# Designing a nanobody against a bacterial aspartate kinase

A tryptophan on a helix is the landmark of this site on a bacterial aspartate kinase. Two glutamates lie beside its broad indole ring, with a patch of methionine, alanine and isoleucine nearby.

The target sequence: MVEHFPQPRGRRFFIEQERGVTDVRVEVGLAHVRVRAGSGERGLQNHLRILDAIAEQEVSVSLVKIHHDWITFAVSQSDVPKVTQCLETLGMEYKIVPDLALVITVASNMRESAGVMAQIAEALWEANANIIETGDSHDTVQCLVPEHRAFAAAQALRQRFHLVEVAS

The starting nanobody: QVQLVESGGGLVQAGDSLRLSCAASGRTFIPYALGWFRQAPGKERERVASIRYRSGSTDYADSVKGRFTISRDNAKRTLYLQMNTLKPEDTAVYYCAAVVSLLENYWGQGTQVTVSS

Predicted structure:
């Protein structure tokens, strides 16, 4: 009697023995914006004024962080003139760091991938990719780094997570 | 607050050896990795050697493999770099560094190593 075995693809559990990280992506042409909002109640209102004003300019922001005295975010470098004009109209003190890129680590089952953060941090550190800011979503960890180090950082991450180059 | 302080740098001749030390003080921390970086005048800082905290595995820049050895003493909170067969191109400021998280990194002030021919 010949038994019929299901194909390996029919058992997705065997095919999906990934350890969490499935891809590394790079987005270039970014800038980091830091705006002094001040503290206390005035600072809270300034945070809202800044975000509202930038949204009215239809500028996409990412990596928004609200600190005690500062708000920071990333924008496309091409949007910096709009952002700086907007901030100057509001009378806000700001600083711009240009020439950045976002290195994005994509992981399925990020919550079940223990140690991924440590491995990302070690790889970027060893690649001399200074992390300016971070962000994360359900399935990504995003690191803002100097653009000139971004591809070396991405290569370091792919090697560490054993993401094979499709073309040799 | 955390401080990393390098020592052991100096002026030596080609072929000499030096041992750098890095003492950690202040708040205790558990890094992912520890390492040595260097920066020669007019150049970007480069990694020289690193050691992972949990595994103890090491990695070296190609230019120093076989000549430099990184080690650590966790009880003394000290990181070492043994530098043998020094060359003039090893001349740089050497920095001790620790990576604790994506945004928590510590760096020492640096120690000068100068290798004359």
């Amino acid at each position: 009697m010949v038994e019929h075995f299901p194909q390996p693809r029919g058992r997705r559990f065997f095919i999906e023995q990934e350890r969490g990280v499935t891809d590394v992506r790079v987005e270039v042409g970014l800038a980091h914006v830091r705006v002094r909002a001040g503290s206390g109640e005035r600072g809270l209102q300034n945070h809202l004024r800044i975000l509202d004003a930038i949204a009215e300019q239809e500028v996409s922001v990412s990596l928004v962080k609200i600190h005690h005295d500062w708000i920071t975010f990333a924008v496309s470098q091409s949007d910096v003139p709009k952002v700086t004009q907007c901030l100057e109209t509001l009378g806000m003190e700001y600083k711009i760091v240009p020439d950045l890129a976002l290195v994005i680590t994509v992981a399925s089952n990020m919550r079940e991938s223990a140690g991924v953060m440590a491995q990302i941090a070690e790889a970027l550190w060893e690649a001399n990719a200074n992390i300016i800011e971070t962000g994360d979503s359900h399935d990504t960890v995003q690191c803002l780094v100097p653009e000139h180090r971004a591809f070396a950082a991405a290569q370091a991450l792919r090697q560490r997570f054993h993401l094979v180059e499709v073309a040799s | 607050q955390v401080q990393l302080v390098e020592s052991g740098g100096g002026l030596v001749q080609a072929g000499d050896s030096l041992r750098l030390s890095c003492a950690a003080s202040g708040r205790t921390f558990i890094p992912y990795a520890l390492g040595w970086f260097r920066q020669a005048p007019g150049k970007e800082r480069e990694r020289v050697a690193s050691i992972r905290y949990r595994s103890g595995s090491t990695d070296y820049a190609d230019s120093v493999k076989g000549r430099f050895t990184i080690s650590r003493d966790n009880a003394k909170r000290t990181l070492y770099l043994q530098m043998n067969t020094l060359k003039p191109e090893d001349t740089a400021v050497y920095y001790c560094a620790a990576v604790v998280s994506l945004l928590e990194n510590y760096w020492g002030q640096g120690t000068q190593v100068t290798v004359s021919s």

Numbering runs sequentially along each chain, without an antibody scheme. Every binder residue discussed is numbered 105 or lower, and every target residue 114 or higher. The starting binder surrounds the tryptophan, Trp125, with Ala33, Phe37, Ser50, Ala97 and Val99.

All structures and outcomes here are computed predictions, not laboratory measurements. Each variant is built on the best design so far, the incumbent, and compared with it.

Variant 1 is A33S+A98V. In CDR1, Ala33 rests against the target's Glu122 and Trp125, while Ala98 in CDR3 only grazes Trp125. Predicted binding is reduced, and the starting design stays. Ser33 trades its packing for a hydrogen bond to Glu122. Binder Tyr32 leaves Ala121 and Glu122 for Gln119, and Leu102 loses Ile131. The extra bulk at 98 may disturb the loops, though neither replacement is tested alone.

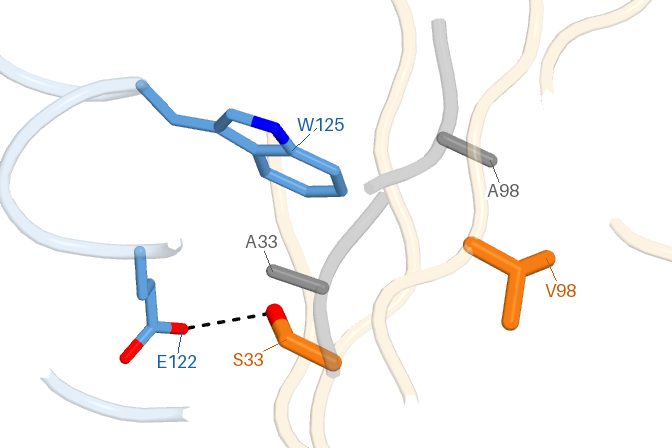
A33S+A98V beside Glu122 and Trp125, with old side chains in gray, new ones in orange and target residues in blue. Dashes in these pictures mark polar contacts in a single prediction; the text follows the consensus of the predictions, so the two can differ.

Variant 2 is Y32L+R52D. Tyr32 in CDR1 lies across the target's Met117, Ala118, Ala121 and Glu122. Arg52 in CDR2 forms a salt bridge with Glu122 but also sits near the like-charged Arg160. The pair is computed to be strongly unfavorable and is dropped. No reliable complex emerges. Plausibly, leucine covers less of the helix, and aspartate brings negative charge to an acidic surface.

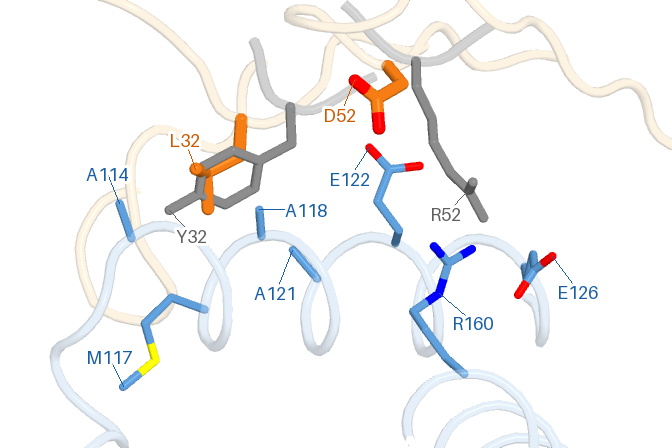
Y32L+R52D with target residues including Met117, Glu122 and Arg160.

Variant 3 is A33T+V99Q. Ala33 touches Glu122 and Trp125, and Val99 in CDR3 sits against Ala121 and Trp125. Predicted binding is greatly reduced, so the incumbent stands. The binder has no dependable placement. Both replacements add size and polarity beside the indole, where there may be little room.

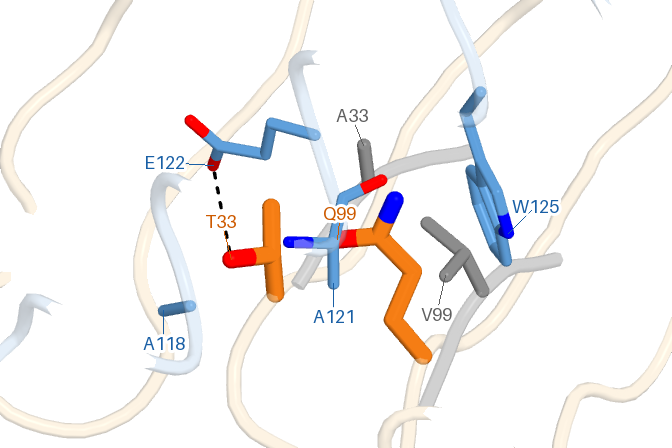
A33T+V99Q near the target's Ala118, Ala121, Glu122 and Trp125.

Variant 4 is R52K+V99Q, changing the arginine that pairs with Glu122 and the valine that meets Ala121 and Trp125. It is computed to be highly unfavorable, gives no trustworthy complex and is discarded. Glutamine at 99 is shared with the previous variant, which suggests that a long polar side chain suits this nonpolar spot poorly. The lysine could also contribute, despite keeping the charge.

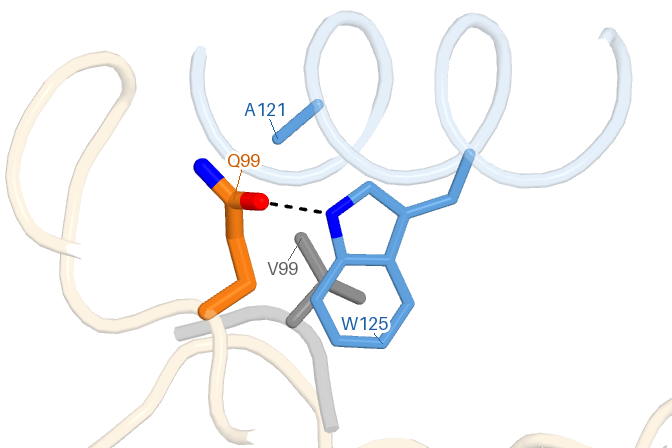
V99Q beside the target's Ala121 and Trp125.

Variant 5 is G35S+D59S. Gly35 in CDR1 makes marginal contact with Trp125, and Asp59 in CDR2 lies near the target's Glu126, another negative charge. Predicted binding is sharply reduced, and neither replacement is kept. Removing a repulsion might be expected to help, and without a credible bound structure the contacts do not explain the loss.

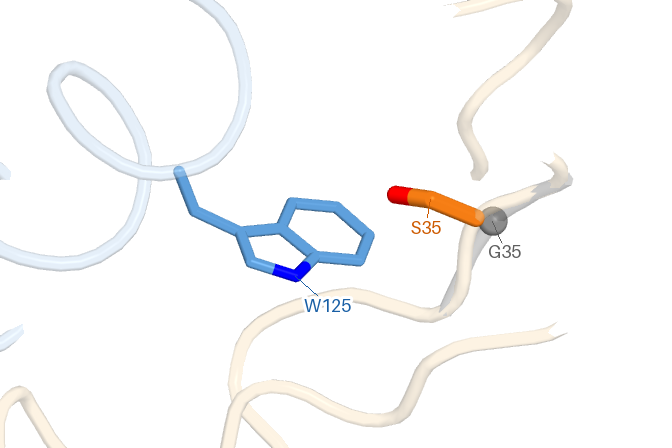
G35S near target Trp125, with the variant overlaid on the incumbent's pose.

Variant 6 is Y32R+R52W. Tyr32 covers the helix from Met117 to Glu122, and Arg52 supplies the salt bridge to Glu122. The result is computed to be very unfavorable, leaving the incumbent in place. The docking becomes uncertain. Tryptophan cannot form a salt bridge, and a flexible arginine may be a poor substitute for a flat ring on the nonpolar patch.

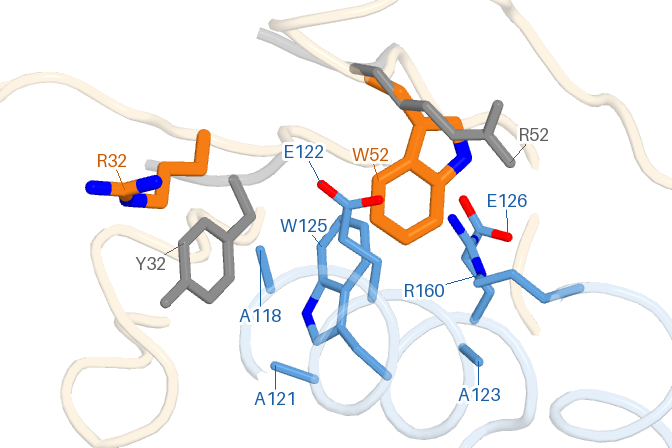
Y32R+R52W overlaid on the incumbent's pose, near the target's Ala121, Glu122, Trp125 and Glu126.

Variant 7 is A98V+N105A. Both original residues belong to CDR3 and only brush Trp125. Predicted binding is greatly reduced, with no convincing complex, and the pair is set aside. So little direct contact is at stake that the cause may be a change in the shape of CDR3.

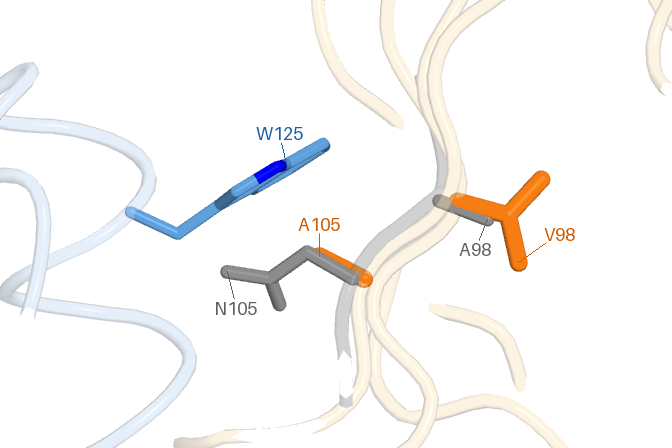
A98V+N105A near target Trp125, superimposed on the incumbent's pose.

Variant 8 is A33S+G35S. Ala33 leans on Glu122 and Trp125, while Gly35 scarcely reaches Trp125. Predicted binding is essentially unchanged, so the starting design remains the incumbent. The binder shifts: Ser33 hydrogen bonds to Glu122, Ser35 grazes it, and Arg52 loses both its salt bridge and its proximity to Arg160. Framework Arg47 gains a salt bridge with Glu126, so gains and losses may cancel. Tolerance of these serines casts suspicion on their earlier partners, A98V and D59S, without proving either responsible.

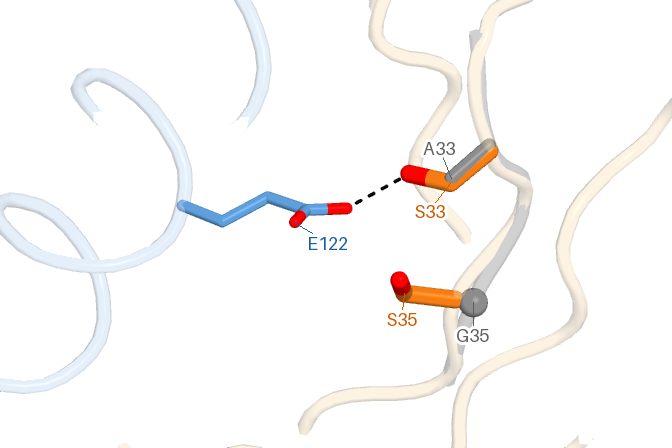
A33S+G35S beside target Glu122, with the old binder overlaid on the new pose.

Variant 9 is S50D+R52W. In CDR2, Ser50 touches Trp125 and hydrogen bonds to Glu126, while Arg52 pairs with Glu122. This combination is computed to be strongly unfavorable and is not kept. No reliable binding mode appears. Adding an acid while removing a base may leave CDR2 too negative for the two glutamates, and the tryptophan's bulk could also interfere.

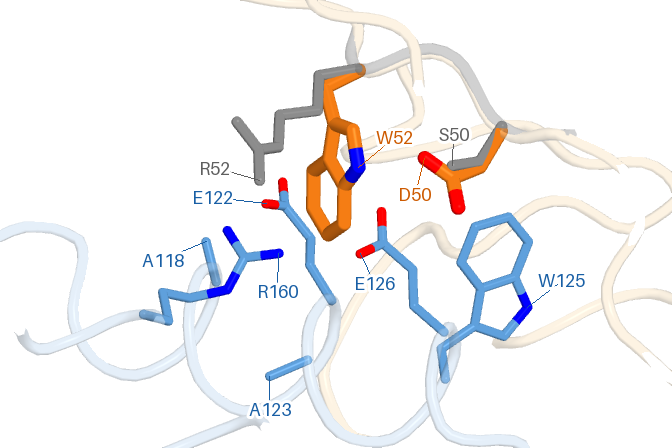
S50D+R52W overlaid on the incumbent's pose, near the target's Glu122, Trp125, Glu126 and Arg160.

Variant 10 is L34Y+L102S. Leu34 in CDR1 hardly contacts Trp125, whereas Leu102 in CDR3 nestles among the target's Met117, Ile120, Ala121, Ile131, Thr134 and Cys143. Predicted binding is severely reduced, and the incumbent holds. The binder cannot be placed with confidence. Serine probably leaves this largely hydrophobic pocket unfilled, while tyrosine at 34 may strain the nanobody's own core.

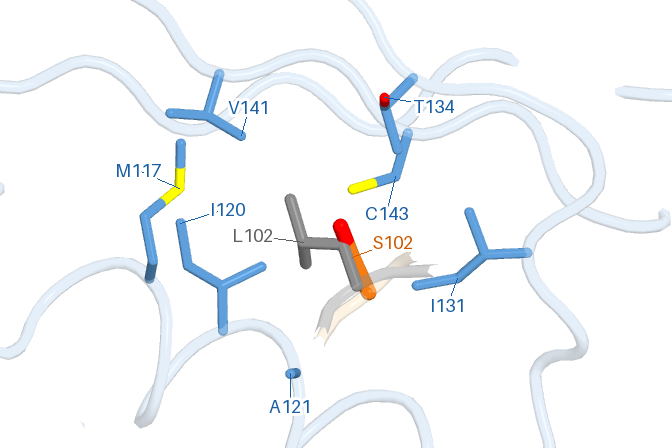
L102S overlaid on the incumbent's pose, among target residues including Met117, Ile120, Ile131 and Cys143.

Variant 11 is Y32M+A98L. Tyr32 spans Met117, Ala118, Ala121 and Glu122, and Ala98 lies at the fringe of Trp125. The replacements are computed to be unfavorable and are left behind. Met32 retains only Ala118, and Leu98 still does little more than skim Trp125. Thinner coverage of the helix is one likely cost, and bulk at 98 may be another.

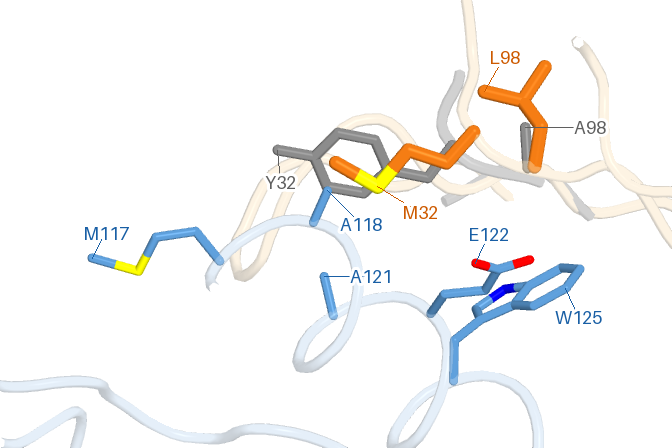
Y32M+A98L with the target's Met117, Ala118, Ala121, Glu122 and Trp125.

Variant 12 is L34V+V100A. Leu34 has only a glancing contact with Trp125, and Val100 in CDR3 has no consistent contact with the target. Predicted binding is improved, and this variant becomes the incumbent. Neither new side chain engages the target any further. Elsewhere, Arg52 switches its salt bridge from Glu122 to Glu126, Arg47 hydrogen bonds to the Glu126 backbone, and Leu102 loses Met117. The smaller side chains may act indirectly, letting the loops settle differently.

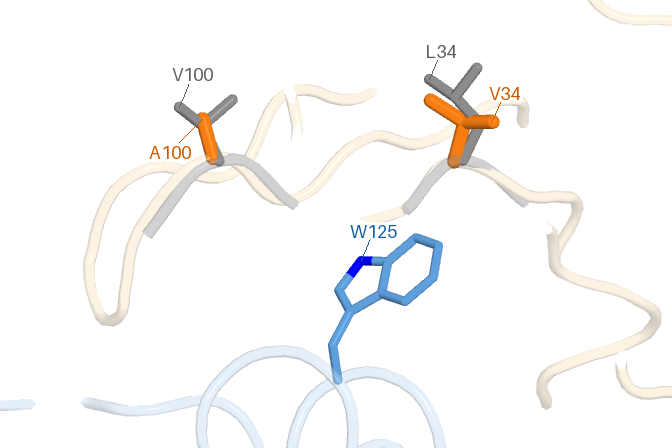
L34V+V100A shown with target Trp125.

Variant 13 is S50D+L103A. In the new incumbent, Ser50 rests on Trp125, and Leu103 in CDR3 lies against Ile131 and Thr134. The pair is computed to be favorable and is carried forward. Asp50 keeps the packing on Trp125 and adds a hydrogen bond to it, while Ala103 has no lasting target contact. The binder shifts, so that Tyr32 leaves Ala118 and Ala121 and both packs against and hydrogen bonds to Glu126. Framework Glu44 meets Pro146, and Arg45 loses its backbone hydrogen bond to Asn128. A carboxylate is a good partner for the indole NH, which may explain some of the gain, although the shorter residue at 103 could be what permits the shift. Unlike in variant 9, Arg52 is still present to offset the added charge.

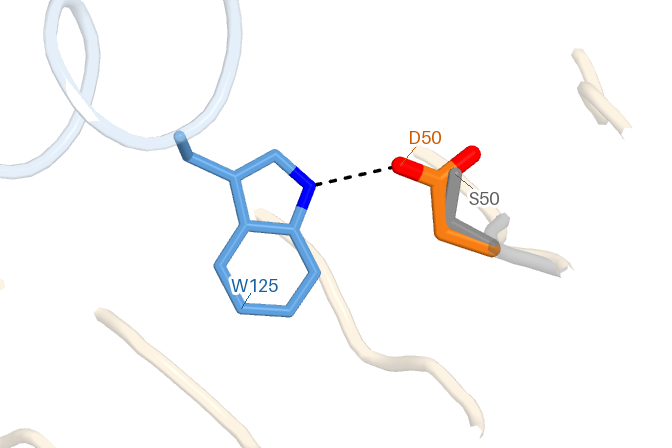
S50D beside target Trp125, with the old binder superimposed on the new pose.

Variant 14 is Y32I+V99N. Tyr32 now contacts Glu122, Trp125 and Glu126, with a hydrogen bond to the last, and Val99 presses on Trp125. Predicted binding is greatly reduced, so variant 13 remains the incumbent. There is no dependable complex to inspect. Isoleucine lacks tyrosine's ring and hydroxyl, and asparagine puts a polar amide where valine met the indole, so either could be responsible.

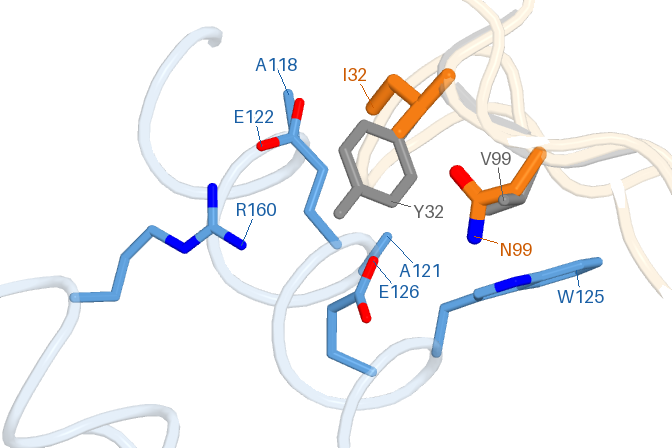
Y32I+V99N overlaid on the incumbent's pose, near the target's Ala121, Glu122, Trp125 and Glu126.

Variant 15 is A33N+G35L. Ala33 sits directly against Trp125, and Gly35 is just within reach of it. The change is computed to be highly unfavorable and is rejected. No clear binding mode results. The larger side chains probably crowd the space that the indole occupies.

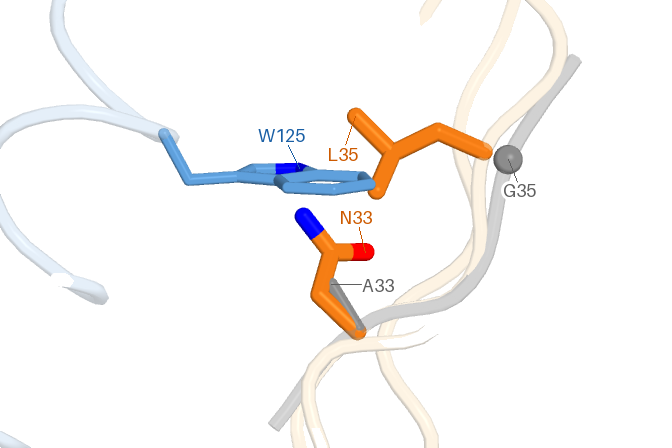
A33N+G35L around target Trp125, superimposed on the incumbent's pose.

Variant 16 is R54K+N105S. Arg54 in CDR2 makes no sustained contact with the target, and Asn105 lightly touches Ile131. Predicted binding is about the same, and the incumbent is retained. Neither Lys54 nor Ser105 holds a target contact, as might be expected of mild replacements at the edge of the interface.

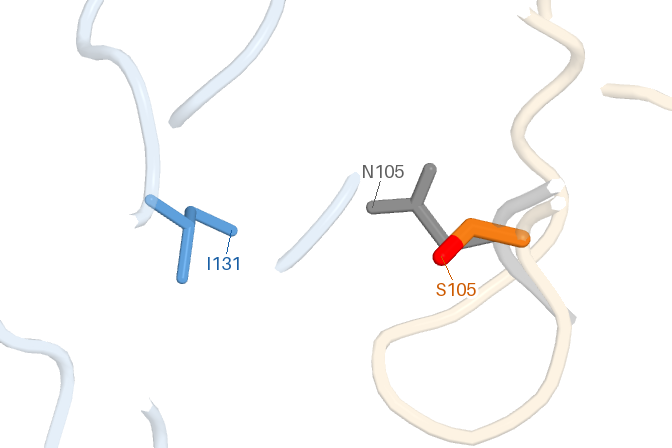
N105S near target Ile131.

The best design overall is variant 13, which carries L34V+S50D+V100A+L103A. Its predicted binding is greatly improved over the start, and its interface is modelled with confidence.

The final sequence: QVQLVESGGGLVQAGDSLRLSCAASGRTFIPYAVGWFRQAPGKERERVADIRYRSGSTDYADSVKGRFTISRDNAKRTLYLQMNTLKPEDTAVYYCAAVASLAENYWGQGTQVTVSS

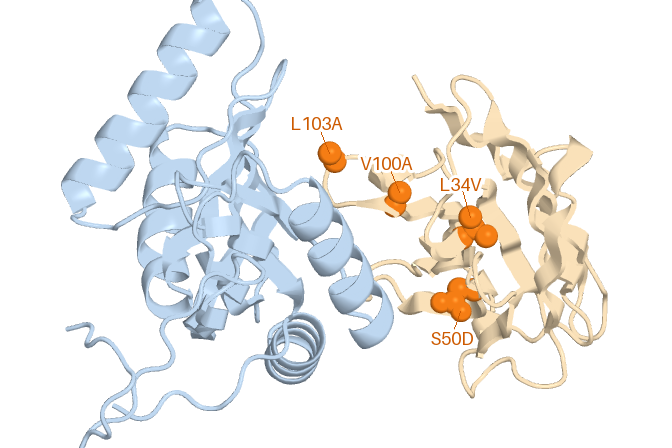
The whole final complex, with the target in pale blue, the binder in pale orange and the side chains that differ from the start as orange spheres.

Above all, the predictions favor a binder that encloses the target's Trp125. In the final design, Tyr32, Ala33, Phe37, Arg47, Asp50, Ala97 and Val99 all lie against it. The preferred pattern is small side chains at 33 and 35, a compact hydrophobic one at 99, and a hydrogen bond acceptor such as aspartate at 50, at least alongside Arg52 and Ala103.

Around that center, the target's Glu126 is served by a tyrosine at binder position 32 and an arginine at 52. Binder Leu102 fills the pocket of Met117, Ile120, Ala121 and Cys143 and makes a backbone hydrogen bond with Met117, while Ser101 rests on Met117 and Ala118. Smaller residues at 34, 100 and 103 accompany the predicted gains, though none is tested alone.

The predictions argue against bulk at 33, 35 or 98, polar side chains at 99 or 102, and giving up Tyr32 or Arg52. Each of these cautions is an inference from paired replacements.